The target is carbonic anhydrase from the Parcubacteria group: MSDQSSHNSQVLVLMCMDFRFHEQVVEQLKLRGIKTFDLKADAGAVKYLISSEKPAVRDWILENIEIARRLHHINAVILINHLDCGAYGGSASFQSKSEELKFHTEQLKQAKMIVGASFPDLKVGIMFAWLEDGQVTLKEL

The starting antibody Fv, with each chain numbered sequentially: VH: EVQLVESGGGLVQPGGSLRLSCAASGFTSELWLIHWVRQAPGKGLEWVARIINGADDARYADSVKGRFTISADTSKNTAYLQMNSLRAEDTAVYYCSRSDEDLKFALGVWGQGTLVTVSS VL: DIQMTQSPSSLSASVGDRVTITCRASQDVKRFRAWYQQKPGKAPKLLIYSSGNLQSGVPSRFSGSRSGTDFTLTISSLQPEDFATYYCQQQRYFKYTFGQGTKVEIK

Backbone model:
């Protein structure tokens, strides 16, 4: 079997480097029909897309999206943060799980705006992941 | 409905500075972009800068990079354009405008403009 | 490095005429483009965004189309209130670029 199209629809997935999530997030994306995708796994996932702390890192993330758009012809980006992310100080940095979820939801919404504003031709999805008894749950927001 | 009102324009000498304000009212969404677009007398439109409110993601046209700074104060629903090292070619009516995802980031809302004149 | 060339720079037309304005990008870039109308002394108003979608309140005589690097604004039957300057605009990454404008005048 051969893939005959260099213009196949593809997605770029941005997620955290946190090893606890990689295998199951990839598996769950495939089960949702996202079978081929570029993967960029950075500490903190969207943290440096939305933070002014490291503007060069934001620019690099956006340049990677442009490279994938130009060379791999992606038509969508999926942004994934996760619970207990070390780049945000872990769950211990929050007073409750409810506050941590709210915080990451706002982070993801801002990142969606930045990517969408930079690439209005791309669909941008946001998802959140967490662990329950060794099982990753991945939720669309 | 969203309304935008610019202020802070005026006469300034070359090398001088001005700060423009864009006051927004009627916003019902927490996430939006503010742009500055200028128009020199008798000329076309030139995009200058934009900022995503709350995210501090500021972007600039090459013609103003290093001299102008866009910022936002979310508590006041106001965006600012700090213009330094002004030149005669910066003379223009400055509009603020809003974009959002609903219009695929086209500039759907415009203020009335404020005139900046850079002259001796 | 994207340049936008809008043509014509001006045109004269009569009420009822079909008017076509073309905006051409120097490179084949994304198709999300917009058209704006500006009357003297007034702020621009958005007419068309993305793939030919009309902004709320814009009459159906306005339409947009695209072909490769060309983006076209058409006014099917020119009305007295349509005498204005028209600008195309595109976005690549974060940068917005306007065409130089087309002034539509009464013949």
């Amino acid at each position: 079997m051969s893939d005959q199209s260099s213009h196949n629809s593809q997605v770029l997935v941005l997620m955290c480097m946190d090893f606890r999530f990689h295998e199951q997030v990839v598996e769950q994306l495939k089960l949702r029909g996202i079978k081929t995708f570029d993967l960029k796994a950075d500490a903190g996932a969207v943290k440096y897309l939305i933070s002014s702390e490291k503007p060069a890192v934001r620019d690099w993330i956006l340049e990677n999206i442009e490279i994938a758009r130009r060379l791999h012809h992606i038509n969508a980006v999926i942004l994934i943060n996760h619970l207990d992310c070390g780049a945000y100080g872990g769950s211990a940095s929050f007073q409750s799980k409810s506050e941590e979820l709210k915080f990451h939801t706002e982070q993801l919404k801002q990142a969606k705006m930045i990517v969408g504003a930079s690439f209005p031709d791309l669909k941008v999805g946001i998802m959140f992941a967490w662990l329950e008894d060794g099982q990753v749950t991945l939720k669309e927001l | 409905e969203v309304q935008l009102v610019e202020s802070g324009g005026g006469l300034v000498q070359p090398g001088g500075s001005l700060r423009l304000s864009c006051a927004a009212s009627g916003f019902t969404s927490e996430l939006w972009l503010i742009h500055w677009v200028r128009q020199a007398p008798g000329k076309g439109l030139e995009w200058v800068a934009r900022i995503i409110n709350g995210a501090d993601d500021a972007r600039y046209a090459d013609s103003v990079k290093g001299r102008f700074t866009i910022s936002a104060d979310t508590s006041k629903n106001t965006a600012y354009l700090q213009m330094n090292s002004l030149r005669a070619e910066d003379t223009a009516v400055y509009y603020c405008s809003r974009s959002d995802e609903d219009l695929k980031f086209a500039l759907g809302v415009w203020g009335q403009g404020t005139l900046v004149t850079v002259s001796s | 490095d994207i340049q936008m060339t809008q043509s014509p720079s001006s045109l004269s037309a009569s009420v009822g005429d079909r008017v076509t304005i073309t905006c051409r990008a120097s490179q084949d870039v994304k198709r999300f483009r917009a058209w704006y109308q500006q009357k003297p002394g007034k702020a621009p108003k958005l007419l068309i965004y993305s793939s030919g979608n009309l902004q709320s309140g814009v009459p159906s005589r306005f339409s947009g189309s695209r072909s490769g690097t060309d983006f076209t604004l058409t006014i099917s039957s020119l009305q007295p209130e349509d005498f204005a300057t028209y600008y195309c605009q595109q976005q690549r990454y974060f940068k917005y670029t306007f065409g130089q404008g087309t002034k539509v005048e009464i013949k």

Nothing here is measured at the bench; every structure and every outcome is a computed prediction.

Heavy-chain D57, in CDR-H2, forms a salt bridge with target R58 and lies against that residue and target I114. Does predicted binding survive D57F intact?

Result: No, it is predicted to weaken greatly. The variant cannot be placed on the target with confidence, so its contacts are unknown. Phenylalanine cannot offer arginine a negative charge, which is a likely cause. The starting design remains the running best.

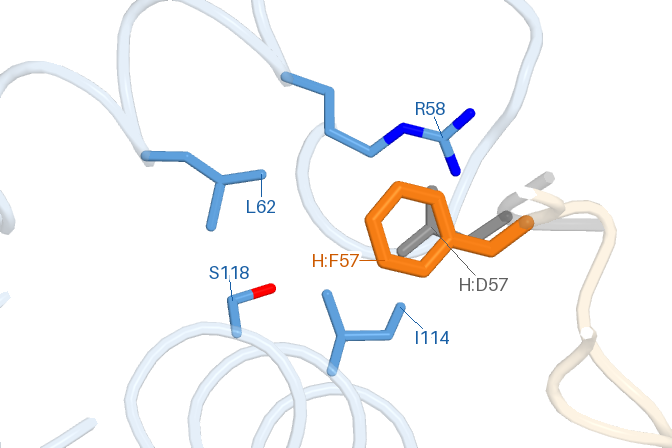
Heavy-chain D57F, with the old side chain in gray, the new one in orange, and target R58, L62, I114 and S118 in blue. These views use one predicted model apiece and draw its polar contacts as dashes; the text counts only contacts that most of the models share.

Light-chain Q91, in CDR-L3, hydrogen-bonds to the backbone of target A117 and rests against target P120. What should we expect of Q91Y relative to the running best?

Result: Binding is expected to be severely impaired, and the replacement is dropped. No reliable bound arrangement emerges. A bulky, rigid tyrosine may be unable to fit where the slender glutamine reaches the target's backbone.

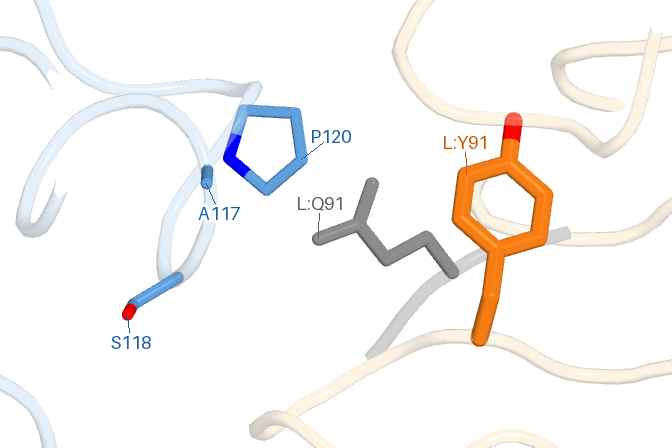
Light-chain Q91Y beside target A117, S118 and P120.

Next door, light-chain R92 makes a salt bridge with E66, on a target helix. Does R92Y make the modelled antibody stickier?

Result: Yes, it is predicted to be stickier, and R92Y enters the running best. Tyrosine still engages target E66, now through a hydrogen bond, while heavy-chain A55 gains contact with target I114. Perhaps a neutral partner costs less to withdraw from water, or lets the antibody settle more snugly.

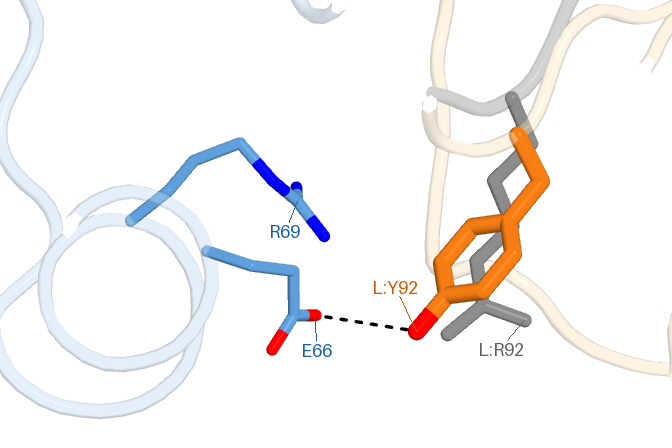
Light-chain R92Y with target E66 and R69.

Heavy-chain R50, in CDR-H2, only grazes target A117 and S118. Does R50Q weaken predicted binding?

Result: Yes, it does in the prediction, so arginine stays. Glutamine finds no lasting contact. Elsewhere, heavy-chain A55 loses target I114 and heavy-chain D57 no longer presses against target R58, although heavy-chain R59 and light-chain Y93 gain contacts. This reshuffling suggests that a residue with little direct contact can still help position its neighbours.

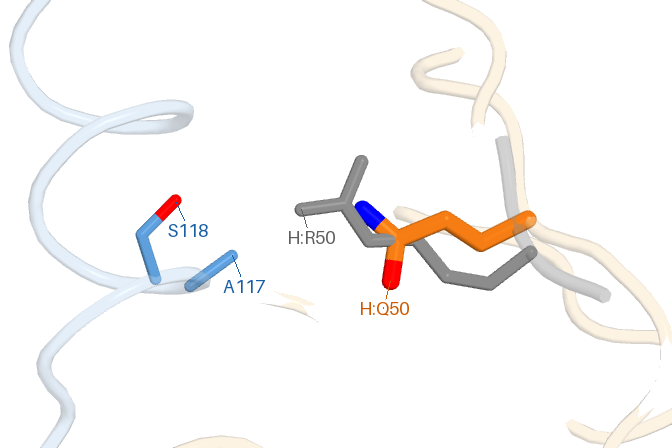
Heavy-chain R50Q near target A117 and S118.

Light-chain Y93, in CDR-L3, nestles against target L62, S118 and F119. May I ask whether Y93V is bad news for predicted binding?

Result: Yes, the prediction is bad news, and the running best is unchanged. Valine retains only target F119, and heavy-chain L33 loses touch with target A117. Valine is hydrophobic, but probably too short to span this largely nonpolar patch.

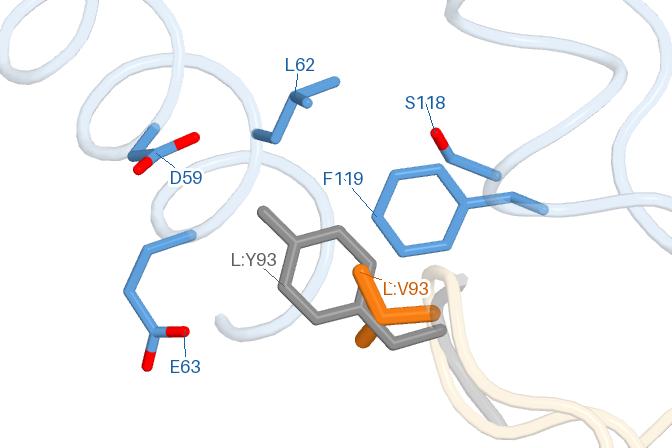
Light-chain Y93V among target residues including L62, S118 and F119.

Now put a small polar side chain in place of that same tyrosine on target L62, S118 and F119. Would you expect light-chain Y93T to destabilise the complex?

Result: Yes, the complex is predicted to be destabilised, so tyrosine is kept. Threonine has no persistent partner. Light-chain Y92 picks up target R69 and D121, but heavy-chain R59 loses its salt bridge with target D59. A hydroxyl group without the ring's reach appears insufficient.

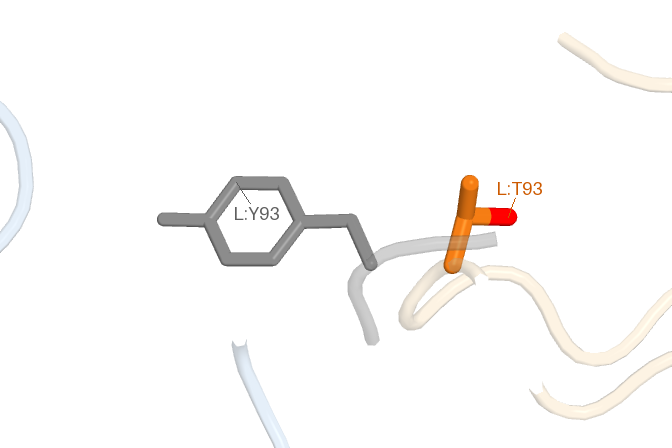
Light-chain Y93T, with the old binder superimposed on the new pose.

Heavy-chain R59, in CDR-H2, has mixed company: a salt bridge with target D59, and the like charge of target R58 close by. Does modelled binding come through R59S intact?

Result: No, it is predicted to weaken sharply, and the variant is set aside. Its position on the target is too uncertain to read contacts from. Plausibly, the salt bridge is worth more than any relief from repulsion.

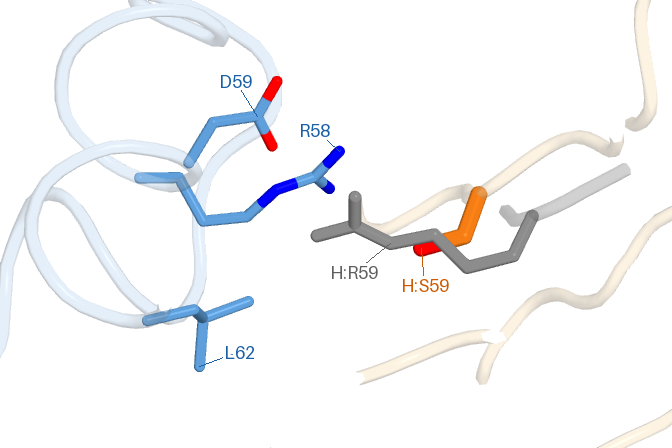
Heavy-chain R59S with target R58, D59 and L62.

In the running best, light-chain F32 of CDR-L1 leans on P120, in a target loop. How would you expect F32V to compare?

Result: Binding is expected to improve, and F32V is carried forward with light-chain R92Y. Valine touches both P120 and D121 of the target. A compact, branched side chain may fit this loop more comfortably than a broad ring does.

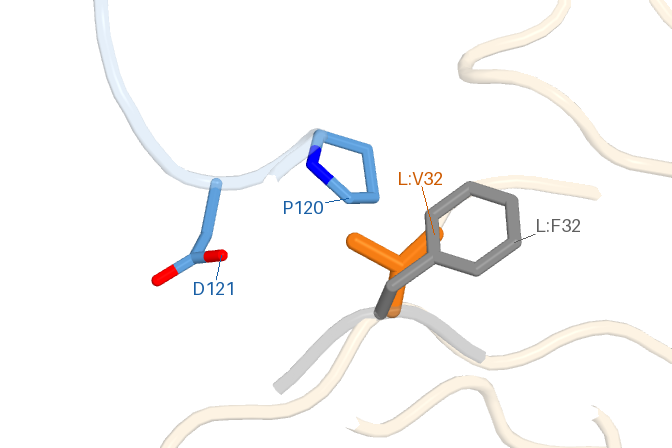
Light-chain F32V beside target P120 and D121.

With those light-chain replacements in place, heavy-chain D57 still lies against target R58 and pairs with its charge. Does D57F make this version stickier in the prediction?

Result: No, it is computed to be less sticky, so aspartate remains. This time the ring can be seen against target R58, L62 and I114, and heavy-chain R50 gains a hydrogen bond to the backbone of target A117. However, the salt bridge is gone, as is the backbone hydrogen bond between heavy-chain D56 and target R58. The added nonpolar contact apparently cannot repay those losses.

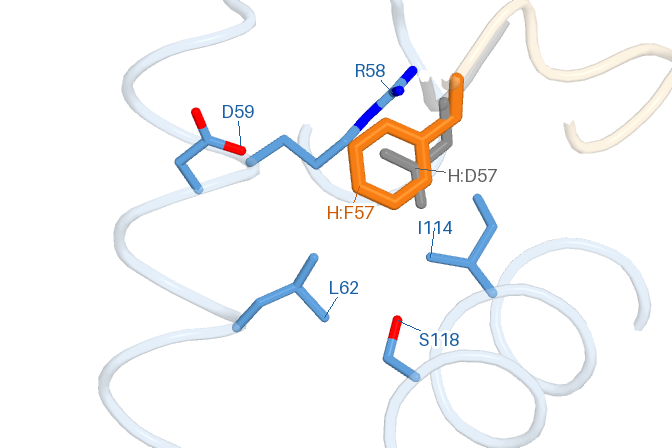
Heavy-chain D57F with target R58, D59, L62, I114 and S118.

Light-chain Y93 likewise still covers target L62, S118 and F119. Does Y93V weaken computed binding now that light-chain V32 is present?

Result: Yes, predicted binding weakens again, and the running best stands. Valine merely brushes target A117, S118 and F119. The repeat suggests that the shortfall lies in the side chain's own reach.

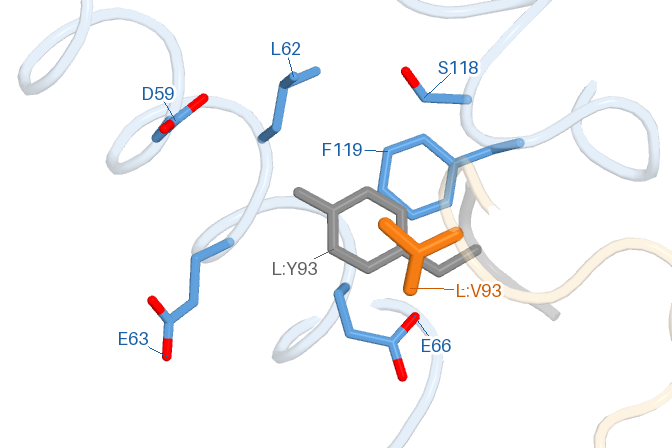
Light-chain Y93V near target residues including L62, S118 and F119.

Return to heavy-chain R59, paired with target D59 and near target R58. Methionine keeps much of arginine's length without its charge. Is R59M bad news for modelled binding?

Result: Yes, the prediction is very bad news, and arginine is retained. The variant yields no trustworthy placement. Since short, polar serine and long, nonpolar methionine both fare so poorly, the positive charge facing target D59 is probably what matters.

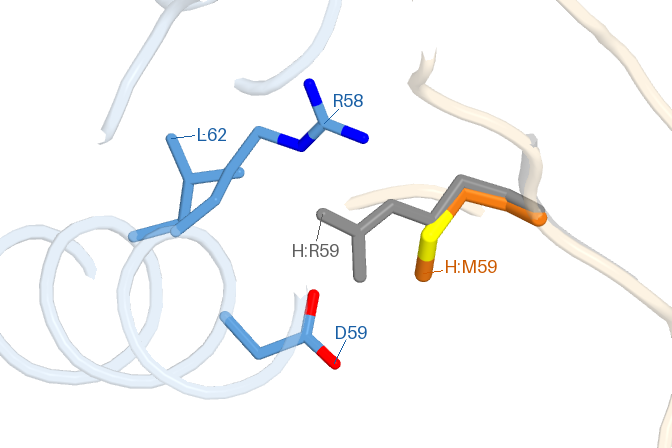
Heavy-chain R59M, superimposed on the earlier design's pose, with target R58, D59 and L62.

Heavy-chain F105, in CDR-H3, spreads over target M113, G116, A117 and P120, where a helix gives way to a loop. Would you expect F105L to destabilise the complex?

Result: No, predicted stability stays about the same, and the replacement is not adopted. Leucine keeps target A117 and P120. Around it, heavy-chain L31 trades target Q110 for G116, heavy-chain I52 and D57 gain target A117 and I114 respectively, and heavy-chain L33 loses target M113. These adjustments may compensate for the smaller side chain.

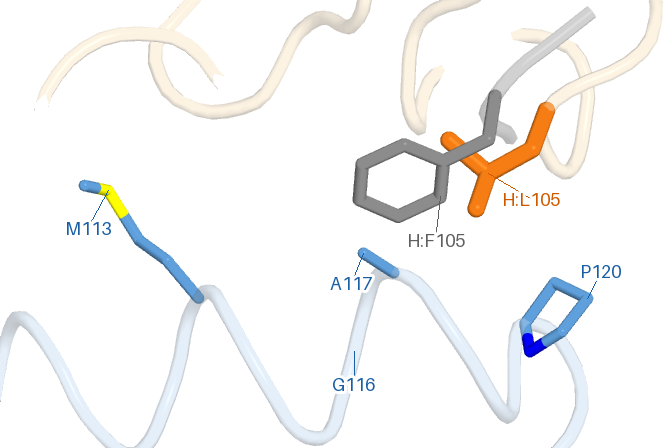
Heavy-chain F105L with target M113, G116, A117 and P120.

Heavy-chain G54, in CDR-H2, has no side chain and scarcely reaches Q110 on a target helix. Does predicted binding survive G54V intact?

Result: Yes, and it is predicted to improve, so G54V joins the running best. Valine sits against target Q110, with no contacts changing elsewhere. It probably fills space that glycine leaves empty; although glutamine has a polar tip, its methylene groups can offer a surface to a nonpolar neighbour.

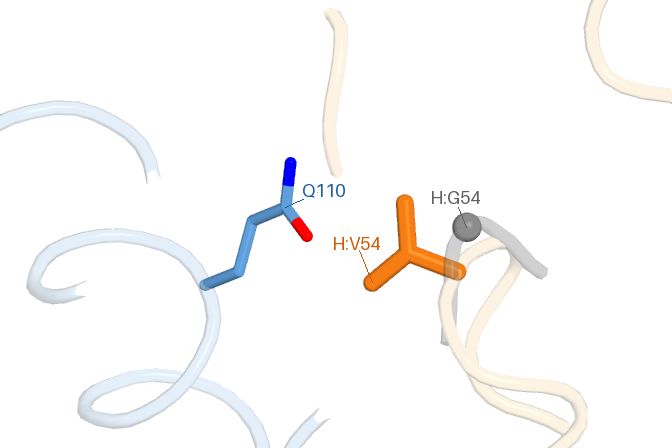
Heavy-chain G54V beside target Q110.

The loop now carries that valine, while heavy-chain D57 keeps its close contact and salt bridge with target R58. What is the expected outcome of D57F against this running best?

Result: Binding is expected to be greatly impaired, and the variant is discarded. Phenylalanine again meets target R58, L62 and I114, and light-chain Y92 gains target R69. The penalty varies in size between backgrounds but never in direction, which points to the missing salt bridge.

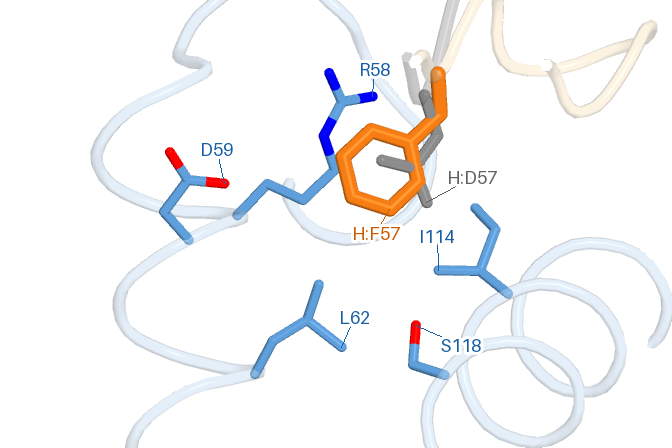
Heavy-chain D57F among target R58, D59, L62, I114 and S118.

Consider again the ring of heavy-chain F105, lying across target M113, G116, A117 and P120. Does adding a hydroxyl through F105Y make the modelled antibody stickier?

Result: No, it is predicted to be about equally sticky, and phenylalanine stays. Tyrosine loses target M113, keeps the rest and gains no hydrogen bond to the target. Taken with leucine, this suggests that covering target A117 and P120 may be enough here.

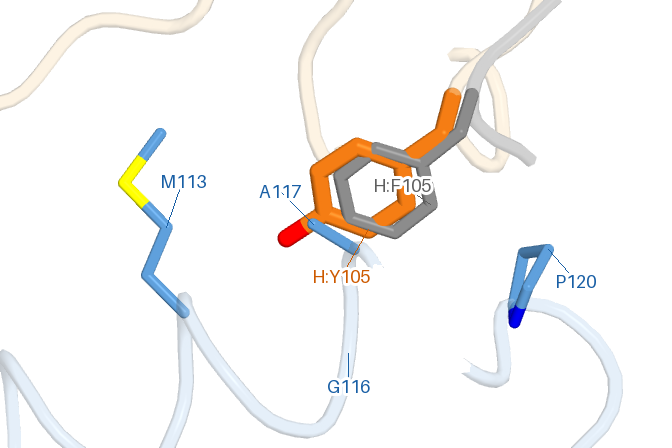
Heavy-chain F105Y with target M113, G116, A117 and P120.

Its neighbour, heavy-chain K104, makes only glancing contact with target P120. Does K104N weaken predicted binding?

Result: No, computed binding looks essentially unaffected, and the running best keeps lysine. Asparagine rests on target P120 and hydrogen-bonds to its backbone, while heavy-chain E101 gains a salt bridge with target K112. The contacts do not explain why these additions bring no clear benefit.

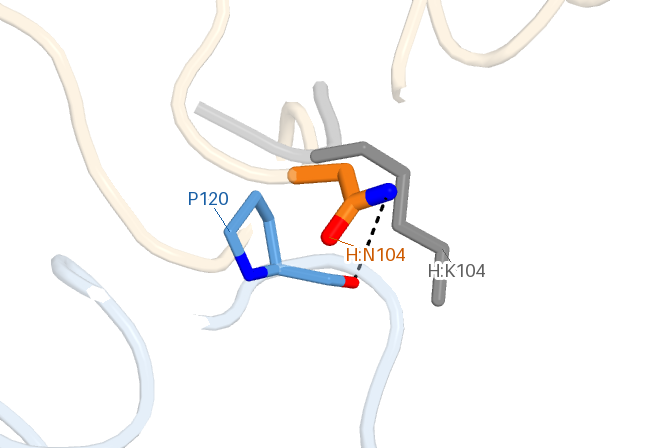
Heavy-chain K104N beside target P120.

Suppose light-chain Y93, still seated on target L62, S118 and F119, exchanges its ring for an amide. Is Y93N bad news for predicted binding?

Result: Yes, binding is predicted to suffer, and tyrosine stays. Asparagine keeps no consistent hold on the target, and heavy-chain L31 trades target M113 for K109. As with valine and threonine, the smaller side chain seems unable to cover the patch.

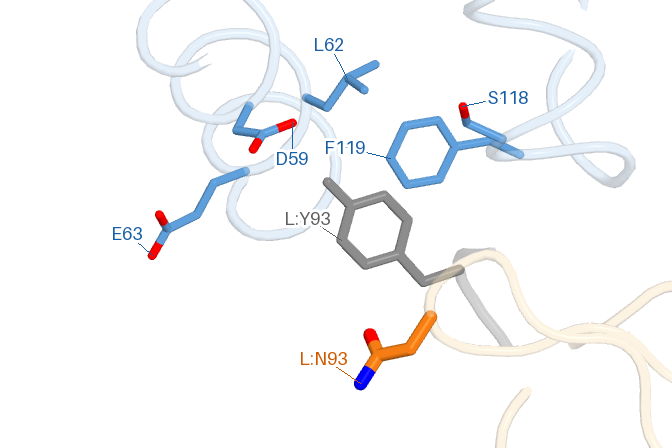
Light-chain Y93N near target residues including L62, S118 and F119.

The best design overall combines heavy-chain G54V with light-chain F32V+R92Y: VH: EVQLVESGGGLVQPGGSLRLSCAASGFTSELWLIHWVRQAPGKGLEWVARIINVADDARYADSVKGRFTISADTSKNTAYLQMNSLRAEDTAVYYCSRSDEDLKFALGVWGQGTLVTVSS VL: DIQMTQSPSSLSASVGDRVTITCRASQDVKRVRAWYQQKPGKAPKLLIYSSGNLQSGVPSRFSGSRSGTDFTLTISSLQPEDFATYYCQQQYYFKYTFGQGTKVEIK

It is predicted to bind far better than the starting design, with moderate confidence in the modelled interface.

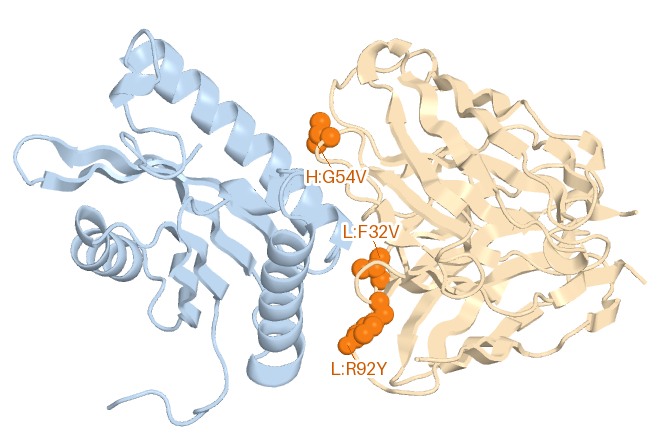
The whole final complex, with the target in pale blue, the antibody in pale orange and the side chains that differ from the start as orange spheres.

So what does this target want from a binder? The predictions favor nonpolar cover along the target stretch from Q110 to P120, supplied by heavy-chain L31, L33, I52, V54, A55 and F105. They prefer valine to glycine at heavy-chain 54, facing target Q110, and valine to phenylalanine at light-chain 32, facing target P120 and D121. In CDR-L3, they favor light-chain Q91 reaching the backbone of target A117, light-chain Y92 hydrogen-bonding to target E66, and the large ring of light-chain Y93 over target L62, S118 and F119. They also favor complementary charges, with heavy-chain D57 opposite target R58 and heavy-chain R59 opposite target D59, and the retention of heavy-chain R50, which hydrogen-bonds to target S118 in the final model.

The predictions leave room for leucine or tyrosine at heavy-chain 105 and asparagine at heavy-chain 104. They argue against neutralising heavy-chain R50, D57 or R59, putting a bulky ring at light-chain 91, or shrinking light-chain Y93.